The target is cobalamin adenosyltransferase, and the starting design is a 93-residue minibinder.

Target sequence: MTELTYSFQQNTVTLDLAKKMLEKAEEKGKELGMKFAISIVDKAGNLKAFSAMDGAPVLALEIAQNKAFSAAAYNRATHEWYDRLKDDPPLMEGLVHTNRLVIFGGGYPIQLNGECIGGIGVSGGHYTHDMQVCEAALELLAETVKEA

Starting design: MSDDEYFEMVVDELVDEYAEIVERQIEKAKKNRSPDKVDEAVLILEAQGNQIFQRMINAIREVRGNNFTKKDMKLLLSAYKRLVDLFDEFLES

This is the structural model for those sequences.
């Protein structure tokens, strides 16, 4: 008879890291001359931190949050869905059970040492620019790990 | 009509609906290609594409509950590609 376990521990993004990622994303947005909504969710997909640059389109606010949620929930960048799903049909079954599906780029999992600890989502214009803003924030995570 | 034929019909109709939305945004962009208007169109097309795909999923769920078949999944994967390709037509226009 298998012993019953009652709880387990998971790693999730800290507020300190989330705030620094927002700052980095905002810097990239200013560099691009664009206005973004930027969302960080924790390991469970709950909103951790959010930034709406002044002038970000209202529609971008919800899209950014859904991008962050989708990427964290599936530990997969939102632009990678087609190539991944064609090779792993059971993954598609998980996808059809959410109401927050995002099928376009601009969402990335936040990963530390191969473990997903949350998600980032960016929206404000063309999704290739959204992706650049995400990537700038994620570089902060890679730089922080190297220094530690 | 079988469930599979019904789902194929619903998917085709919804893809056609998205194609019409995309075509309208392409025509609007021919009149005004400013970066702000292009950005607005992109956000509209992303929101509508997500909503349309969710409607495809919901139509299947309404009949099958959570017991999607392998054929249902292949239909949705094909539909996904069709919606992204249509969105890319706007970006390339």
């Amino acid at each position: 008879m298998t012993e019953l376990t009652y709880s387990f521990q998971q790693n999730t993004v800290t507020l300190d890291l989330a705030k620094k990622m927002l700052e980095k994303a905002e810097e990239k947005g200013k560099e691009l001359g664009m206005k973004f909504a930027i969302s960080i969710v924790d390991k469970a997909g709950n909103l951790k931190a959010f930034s709406a640059m002044d002038g970000a389109p209202v529609l971008a606010l919800e899209i950014a949050q859904n991008k962050a949620f989708s990427a964290a929930a599936y530990n997969r960048a939102t632009h990678e869905w087609y190539d991944r799903l064609k090779d792993d049909p059971p993954l598609m079954e998980g996808l059809v059970h959410t109401n927050r599906l995002v099928i376009f780029g601009g969402g990335y999992p936040i990963q530390l040492n191969g473990e997903c600890i949350g998600g980032i989502g960016v929206s404000g214009g063309h999704y290739t620019h959204d992706m650049q803003v995400c990537e700038a924030a994620l570089e902060l995570l890679a730089e922080t790990v190297k220094e530690a | 009509m079988s469930d599979d034929e019904y789902f194929e019909m619903v998917v085709d109709e919804l893809v056609d609906e998205y194609a019409e939305i995309v075509e309208r945004q392409i025509e609007k962009a021919k009149k005004n290609r400013s970066p702000d208007k292009v950005d607005e169109a992109v956000l509209i097309l992303e929101a509508q594409g997500n909503q349309i795909f969710q409607r495809m999923i919901n139509a299947i769920r309404e009949v099958r509950g959570n017991n999607f078949t392998k054929k249902d999944m292949k239909l949705l994967l094909s539909a996904y590609k069709r919606l992204v390709d249509l969105f890319d037509e706007f970006l390339e226009s």

The binder meets the target mainly through its second and third helices. Helix 2 runs from the target's Gly124–His126 loop, past Leu59 and Lys67, to Ile103 and Val96. Helix 3 lies against target residues including Tyr82, Met92, Phe104 and Tyr127. All structures and binding effects here, however plausible, are computed rather than measured. Each candidate makes one change to the best design so far.

Problem: Can I order L43W without worrying about losing binding?

Solution: No, binding is predicted to drop. The binder's Leu43, on helix 2, nestles against the target's Pro57, Leu59, Ile63 and Gly124. Tryptophan cannot be placed reliably in the model, and may be too bulky for this space. Leucine stays.

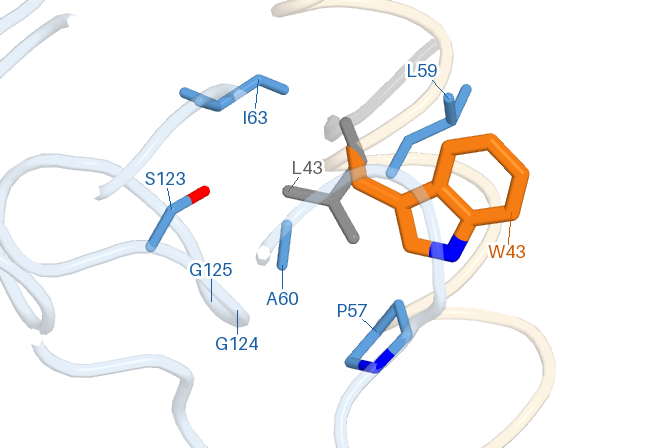
L43W, with the old side chain gray, the new one orange, and target residues including Pro57, Leu59 and Ile63 blue. In every panel, a dashed line is a polar contact in that particular model; the text follows the consensus of the predictions, so the two can differ.

Problem: Relative to the best design so far, would Y80M be expected to raise or lower binding?

Solution: Raise it, by prediction. On helix 3, the binder's Tyr80 touches the target's Trp81 and both packs against and hydrogen-bonds to Tyr82 and Ile103. Methionine gives up those backbone bonds and rests against Trp81, Met92 and Ile103, while binder Val84 gains contact with target Phe104. A flexible, nonpolar chain may let the helix settle better. Y80M is carried forward.

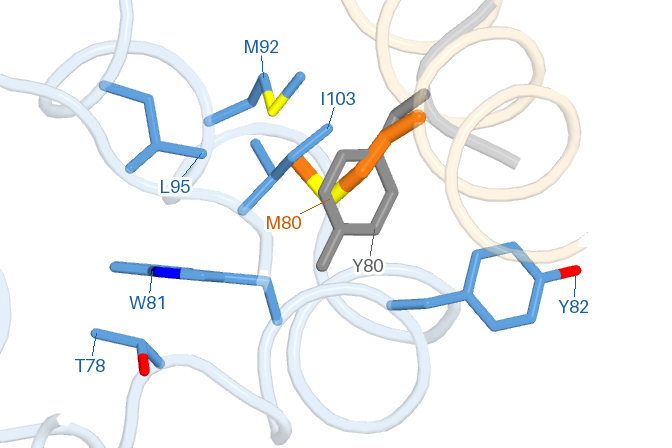
Y80M among target residues Trp81, Tyr82, Met92 and Ile103.

Problem: Could you help me understand how E46W affects recognition of the target?

Solution: Predicted recognition suffers badly. The binder's Glu46, on helix 2, forms a salt bridge with target Lys67 and touches Phe104, though it lies near the like-charged Asp130. Tryptophan's placement is uncertain, but losing the charge pair and adding bulk are plausible causes. Glutamate stays.

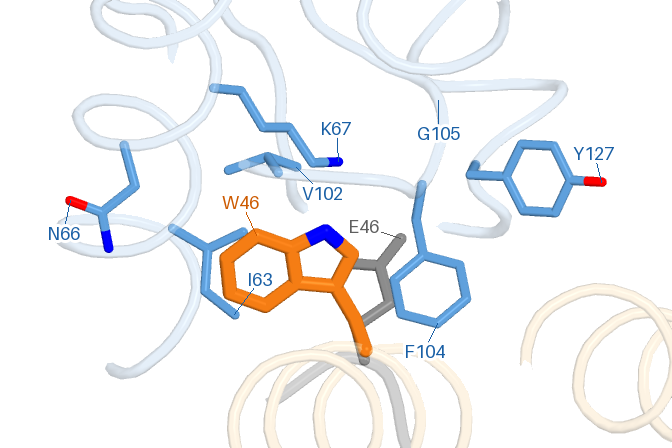
E46W near target residues Ile63, Lys67 and Phe104.

Problem: What's the likely effect of N50S?

Solution: A loss in predicted binding. On helix 2, the binder's Asn50 hydrogen-bonds to the backbone of target Ile103 and leans on Phe104. Serine only grazes this loop, probably because it is too short. The change is set aside.

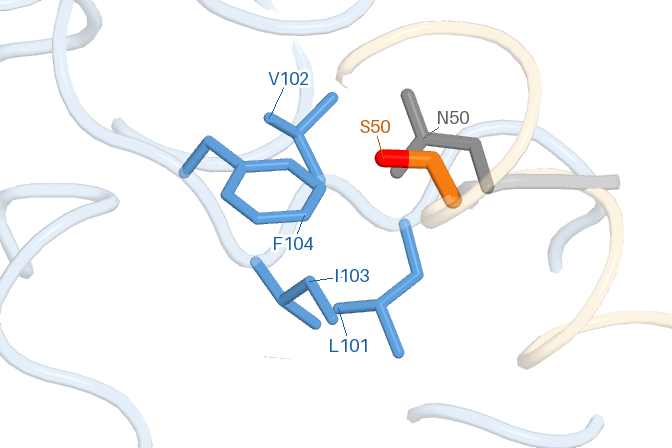
N50S beside the target's Leu101–Phe104 loop.

Problem: If the N50G variant were made, would it lose grip on the target?

Solution: Yes, its grip is expected to loosen greatly. Glycine has no side chain to bond with target Ile103, and the model finds no dependable arrangement for it. Its flexibility may also weaken helix 2. Asparagine stays.

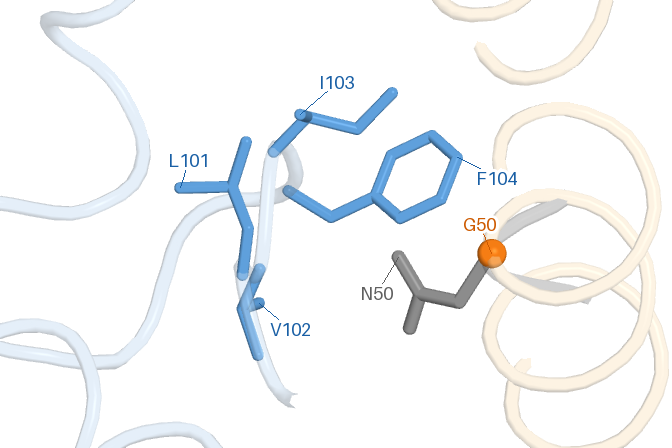
N50G with target residues Leu101, Val102, Ile103 and Phe104.

Problem: Rank A47L against the best design so far: which binds more strongly?

Solution: Neither; they are predicted to be about equivalent. The binder's Ala47, on helix 2, sits against target Leu59, whereas leucine merely brushes Leu59 and Ile63. Binder Leu43 gains contact with target Ile63, but the extra bulk seems to add little. Alanine stays.

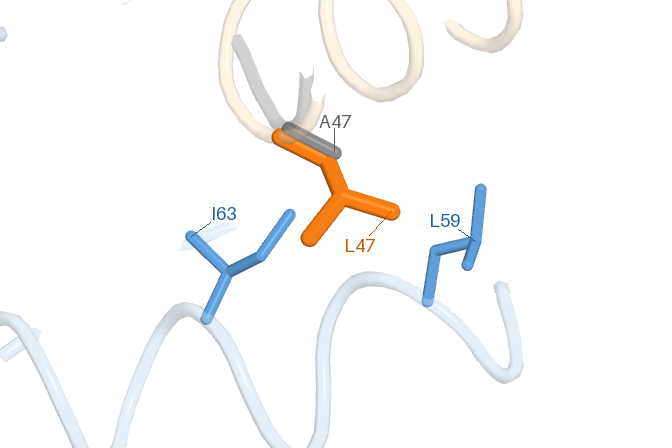
A47L beside target residues Leu59 and Ile63.

Problem: Can I order V42F without risking weaker binding?

Solution: Yes, binding is predicted to improve. At this helix 2 position, both side chains lie against the target's Gly125 and His126, but the flat ring may cover them more fully. Elsewhere, binder Met80 and Phe87 pick up target Tyr82 and His126 respectively, while binder Leu91 loses target Tyr127. V42F is carried forward.

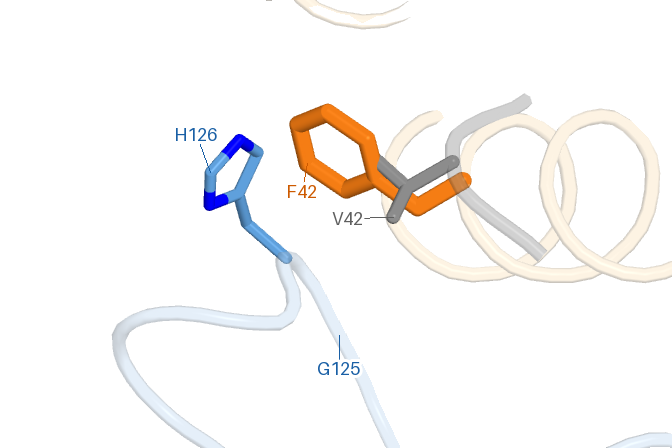
V42F beside target residues Gly125 and His126.

Problem: Would L91I be expected to raise or lower binding relative to the best design so far?

Solution: Neither; computed binding is about unchanged. Leucine and isoleucine both touch target His126 from helix 3, and their similar size and nonpolar character probably make them interchangeable here. Leucine stays.

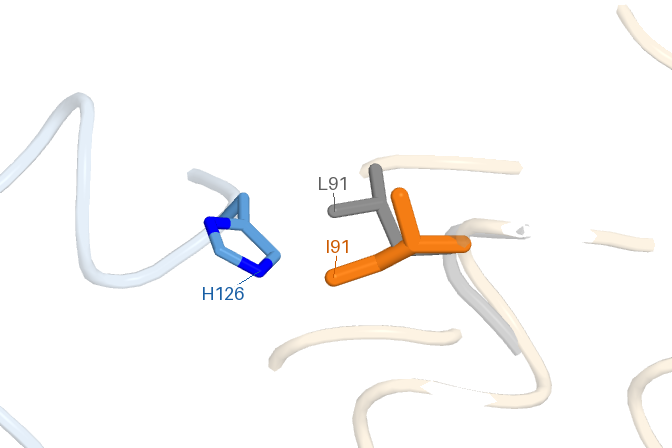
L91I next to the target's His126.

Problem: How does D39Q affect the binder's recognition of the target?

Solution: Predicted recognition improves greatly. The binder's Asp39, on helix 2, touches only target Gly125. Glutamine packs against the target's Met34 and hydrogen-bonds to the backbones of Lys35 and Gly124, suggesting that a longer, neutral amide reaches partners that aspartate cannot. Binder Phe42 also gains target Met34 and His129. D39Q is carried forward.

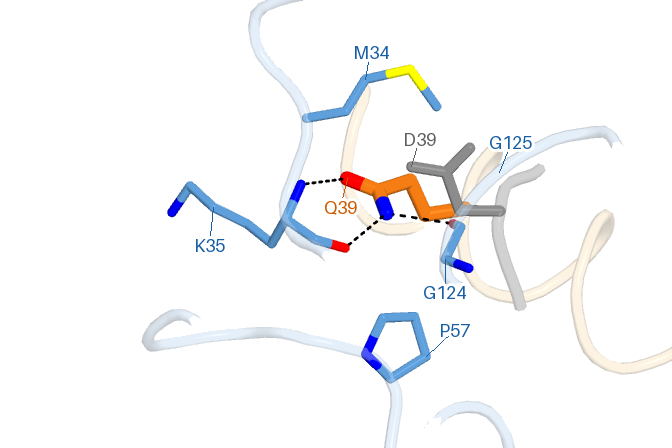
D39Q among target residues Met34, Lys35, Gly124 and Gly125.

Problem: What's the likely effect of L43A?

Solution: A gain in predicted binding. The binder's Leu43 now contacts the target's Pro57, Leu59, Ala60 and Gly124. Alanine keeps only Pro57, which binder Gln39 also comes to touch. Together with the tryptophan result, this suggests a tight spot where a small side chain lets the helix seat better. L43A is carried forward.

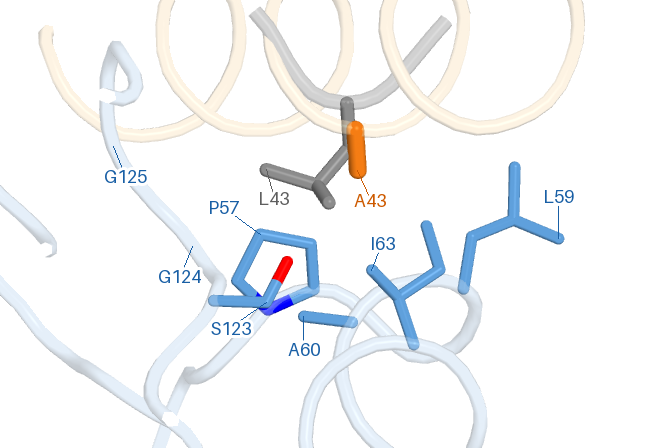
L43A among target residues Pro57, Leu59, Ala60 and Gly124.

Problem: Would a Q39M variant lose grip on the target?

Solution: Yes, its modelled grip loosens. Methionine touches the same target residues as glutamine but cannot make the backbone hydrogen bonds to Lys35 and Gly124, which probably explains the loss. Binder Phe42 also loses target Met34 and His129. Glutamine stays.

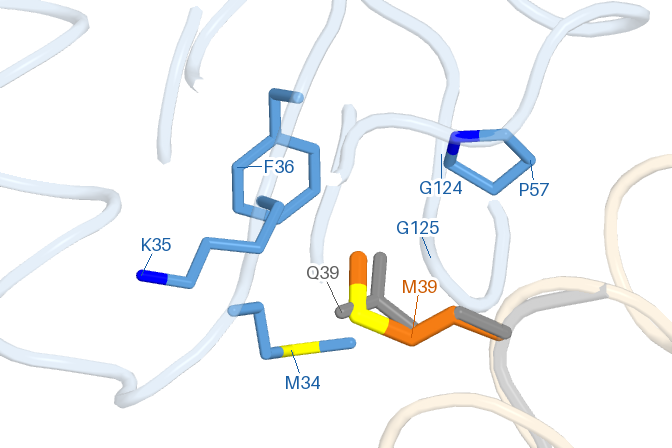
Q39M among target residues Met34, Lys35, Pro57 and Gly124.

Problem: Rank N50D against the best design so far: which holds the target more strongly?

Solution: Neither; they look equivalent in the prediction. Aspartate keeps asparagine's contact with target Val102 and its hydrogen bond to the Ile103 backbone, though it loses Phe104. Reach and hydrogen bonding seem to matter more here than charge. Asparagine stays.

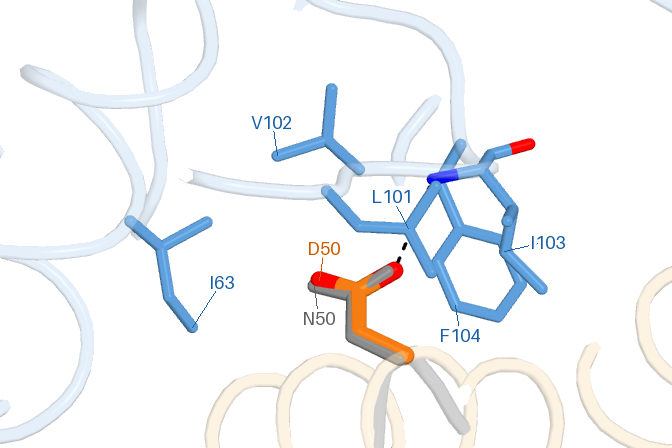
N50D beside target residues Val102, Ile103 and Phe104.

Problem: Can I order F42I without worrying about losing binding?

Solution: No, binding is expected to fall. Isoleucine keeps the target's Gly125 and His126 but loses Met34 and His129, which phenylalanine reaches. Like valine, it branches near the backbone and apparently cannot span this surface. Phenylalanine stays.

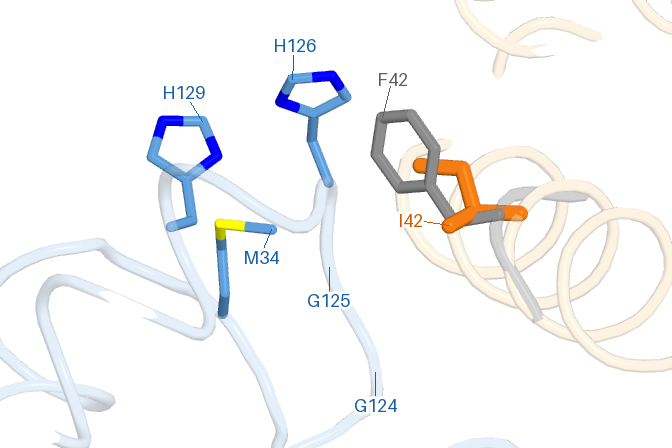
F42I among target residues Met34, Gly125, His126 and His129.

Problem: Relative to the best design so far, would D88I raise or lower binding?

Solution: Lower it, according to the prediction. The binder's Asp88, on helix 3, hydrogen-bonds to the target's His126 and Tyr127. Isoleucine retains only the packing against Tyr127, and new contacts elsewhere with target Pro89 and Met92 apparently fail to compensate. Aspartate stays.

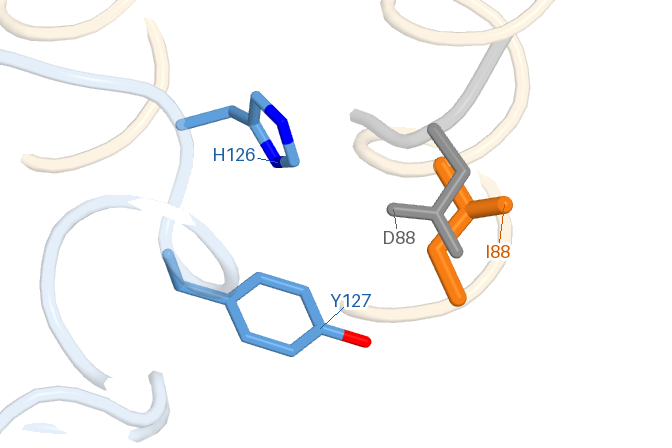
D88I beside target residues His126 and Tyr127.

Problem: How does N50S affect recognition of the target now that V42F/D39Q/L43A are in place?

Solution: Predicted recognition suffers again. Serine gives up the backbone bond to target Ile103 and the packing against Val102 and Phe104, leaving only glancing contact. The changes further along helix 2 do not seem to relieve the need for reach here. Asparagine stays.

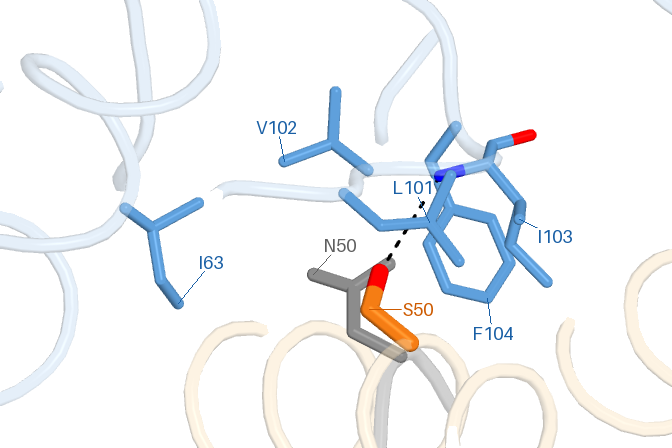
N50S with the target's Ile63 and Leu101–Phe104 loop.

Problem: What's the likely effect of F42Y?

Solution: No real change in predicted binding. Tyrosine covers the target's Met34, Gly125, His126 and His129 just as phenylalanine does, suggesting that the ring does the work and the hydroxyl adds little. Phenylalanine stays.

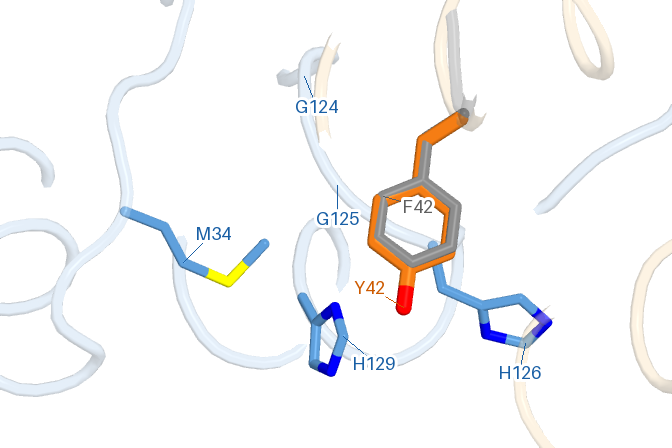
F42Y among target residues Met34, Gly125, His126 and His129.

The best design overall carries D39Q/V42F/L43A/Y80M. It is predicted to bind far better than the start, and its interface is modelled with confidence.

Final design: MSDDEYFEMVVDELVDEYAEIVERQIEKAKKNRSPDKVQEAFAILEAQGNQIFQRMINAIREVRGNNFTKKDMKLLLSAMKRLVDLFDEFLES

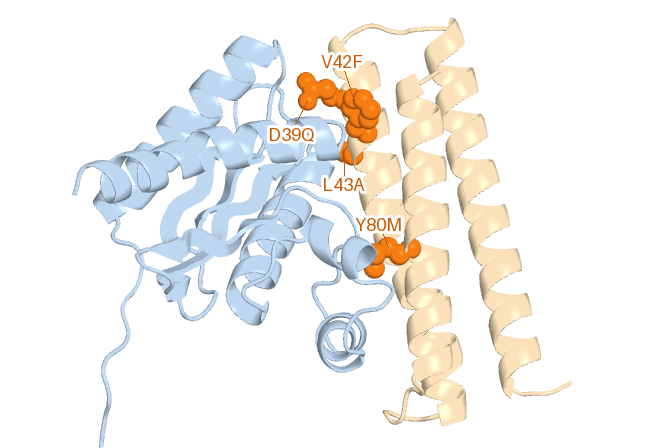
The final complex, with the target pale blue, the binder pale orange, and side chains that differ from the start as orange spheres.

Against this target, the predictions favor polar side chains that reach specific partners. Binder Gln39 bonds to the target backbone at Lys35 and Gly124, and asparagine or aspartate at binder position 50 does so at Ile103. Binder Glu46 pairs with target Lys67, and binder Asp88 bonds to target His126 and Tyr127.

Around these anchors, they favor an aromatic ring at binder position 42, a small residue at 43, and methionine over tyrosine at 80. Positions 47 and 91 tolerate the nonpolar swaps tried. The predictions argue against tryptophan at 43 or 46, serine or glycine at 50, valine or isoleucine at 42, and trading the hydrogen bonds at 39 or 88 for nonpolar contact alone.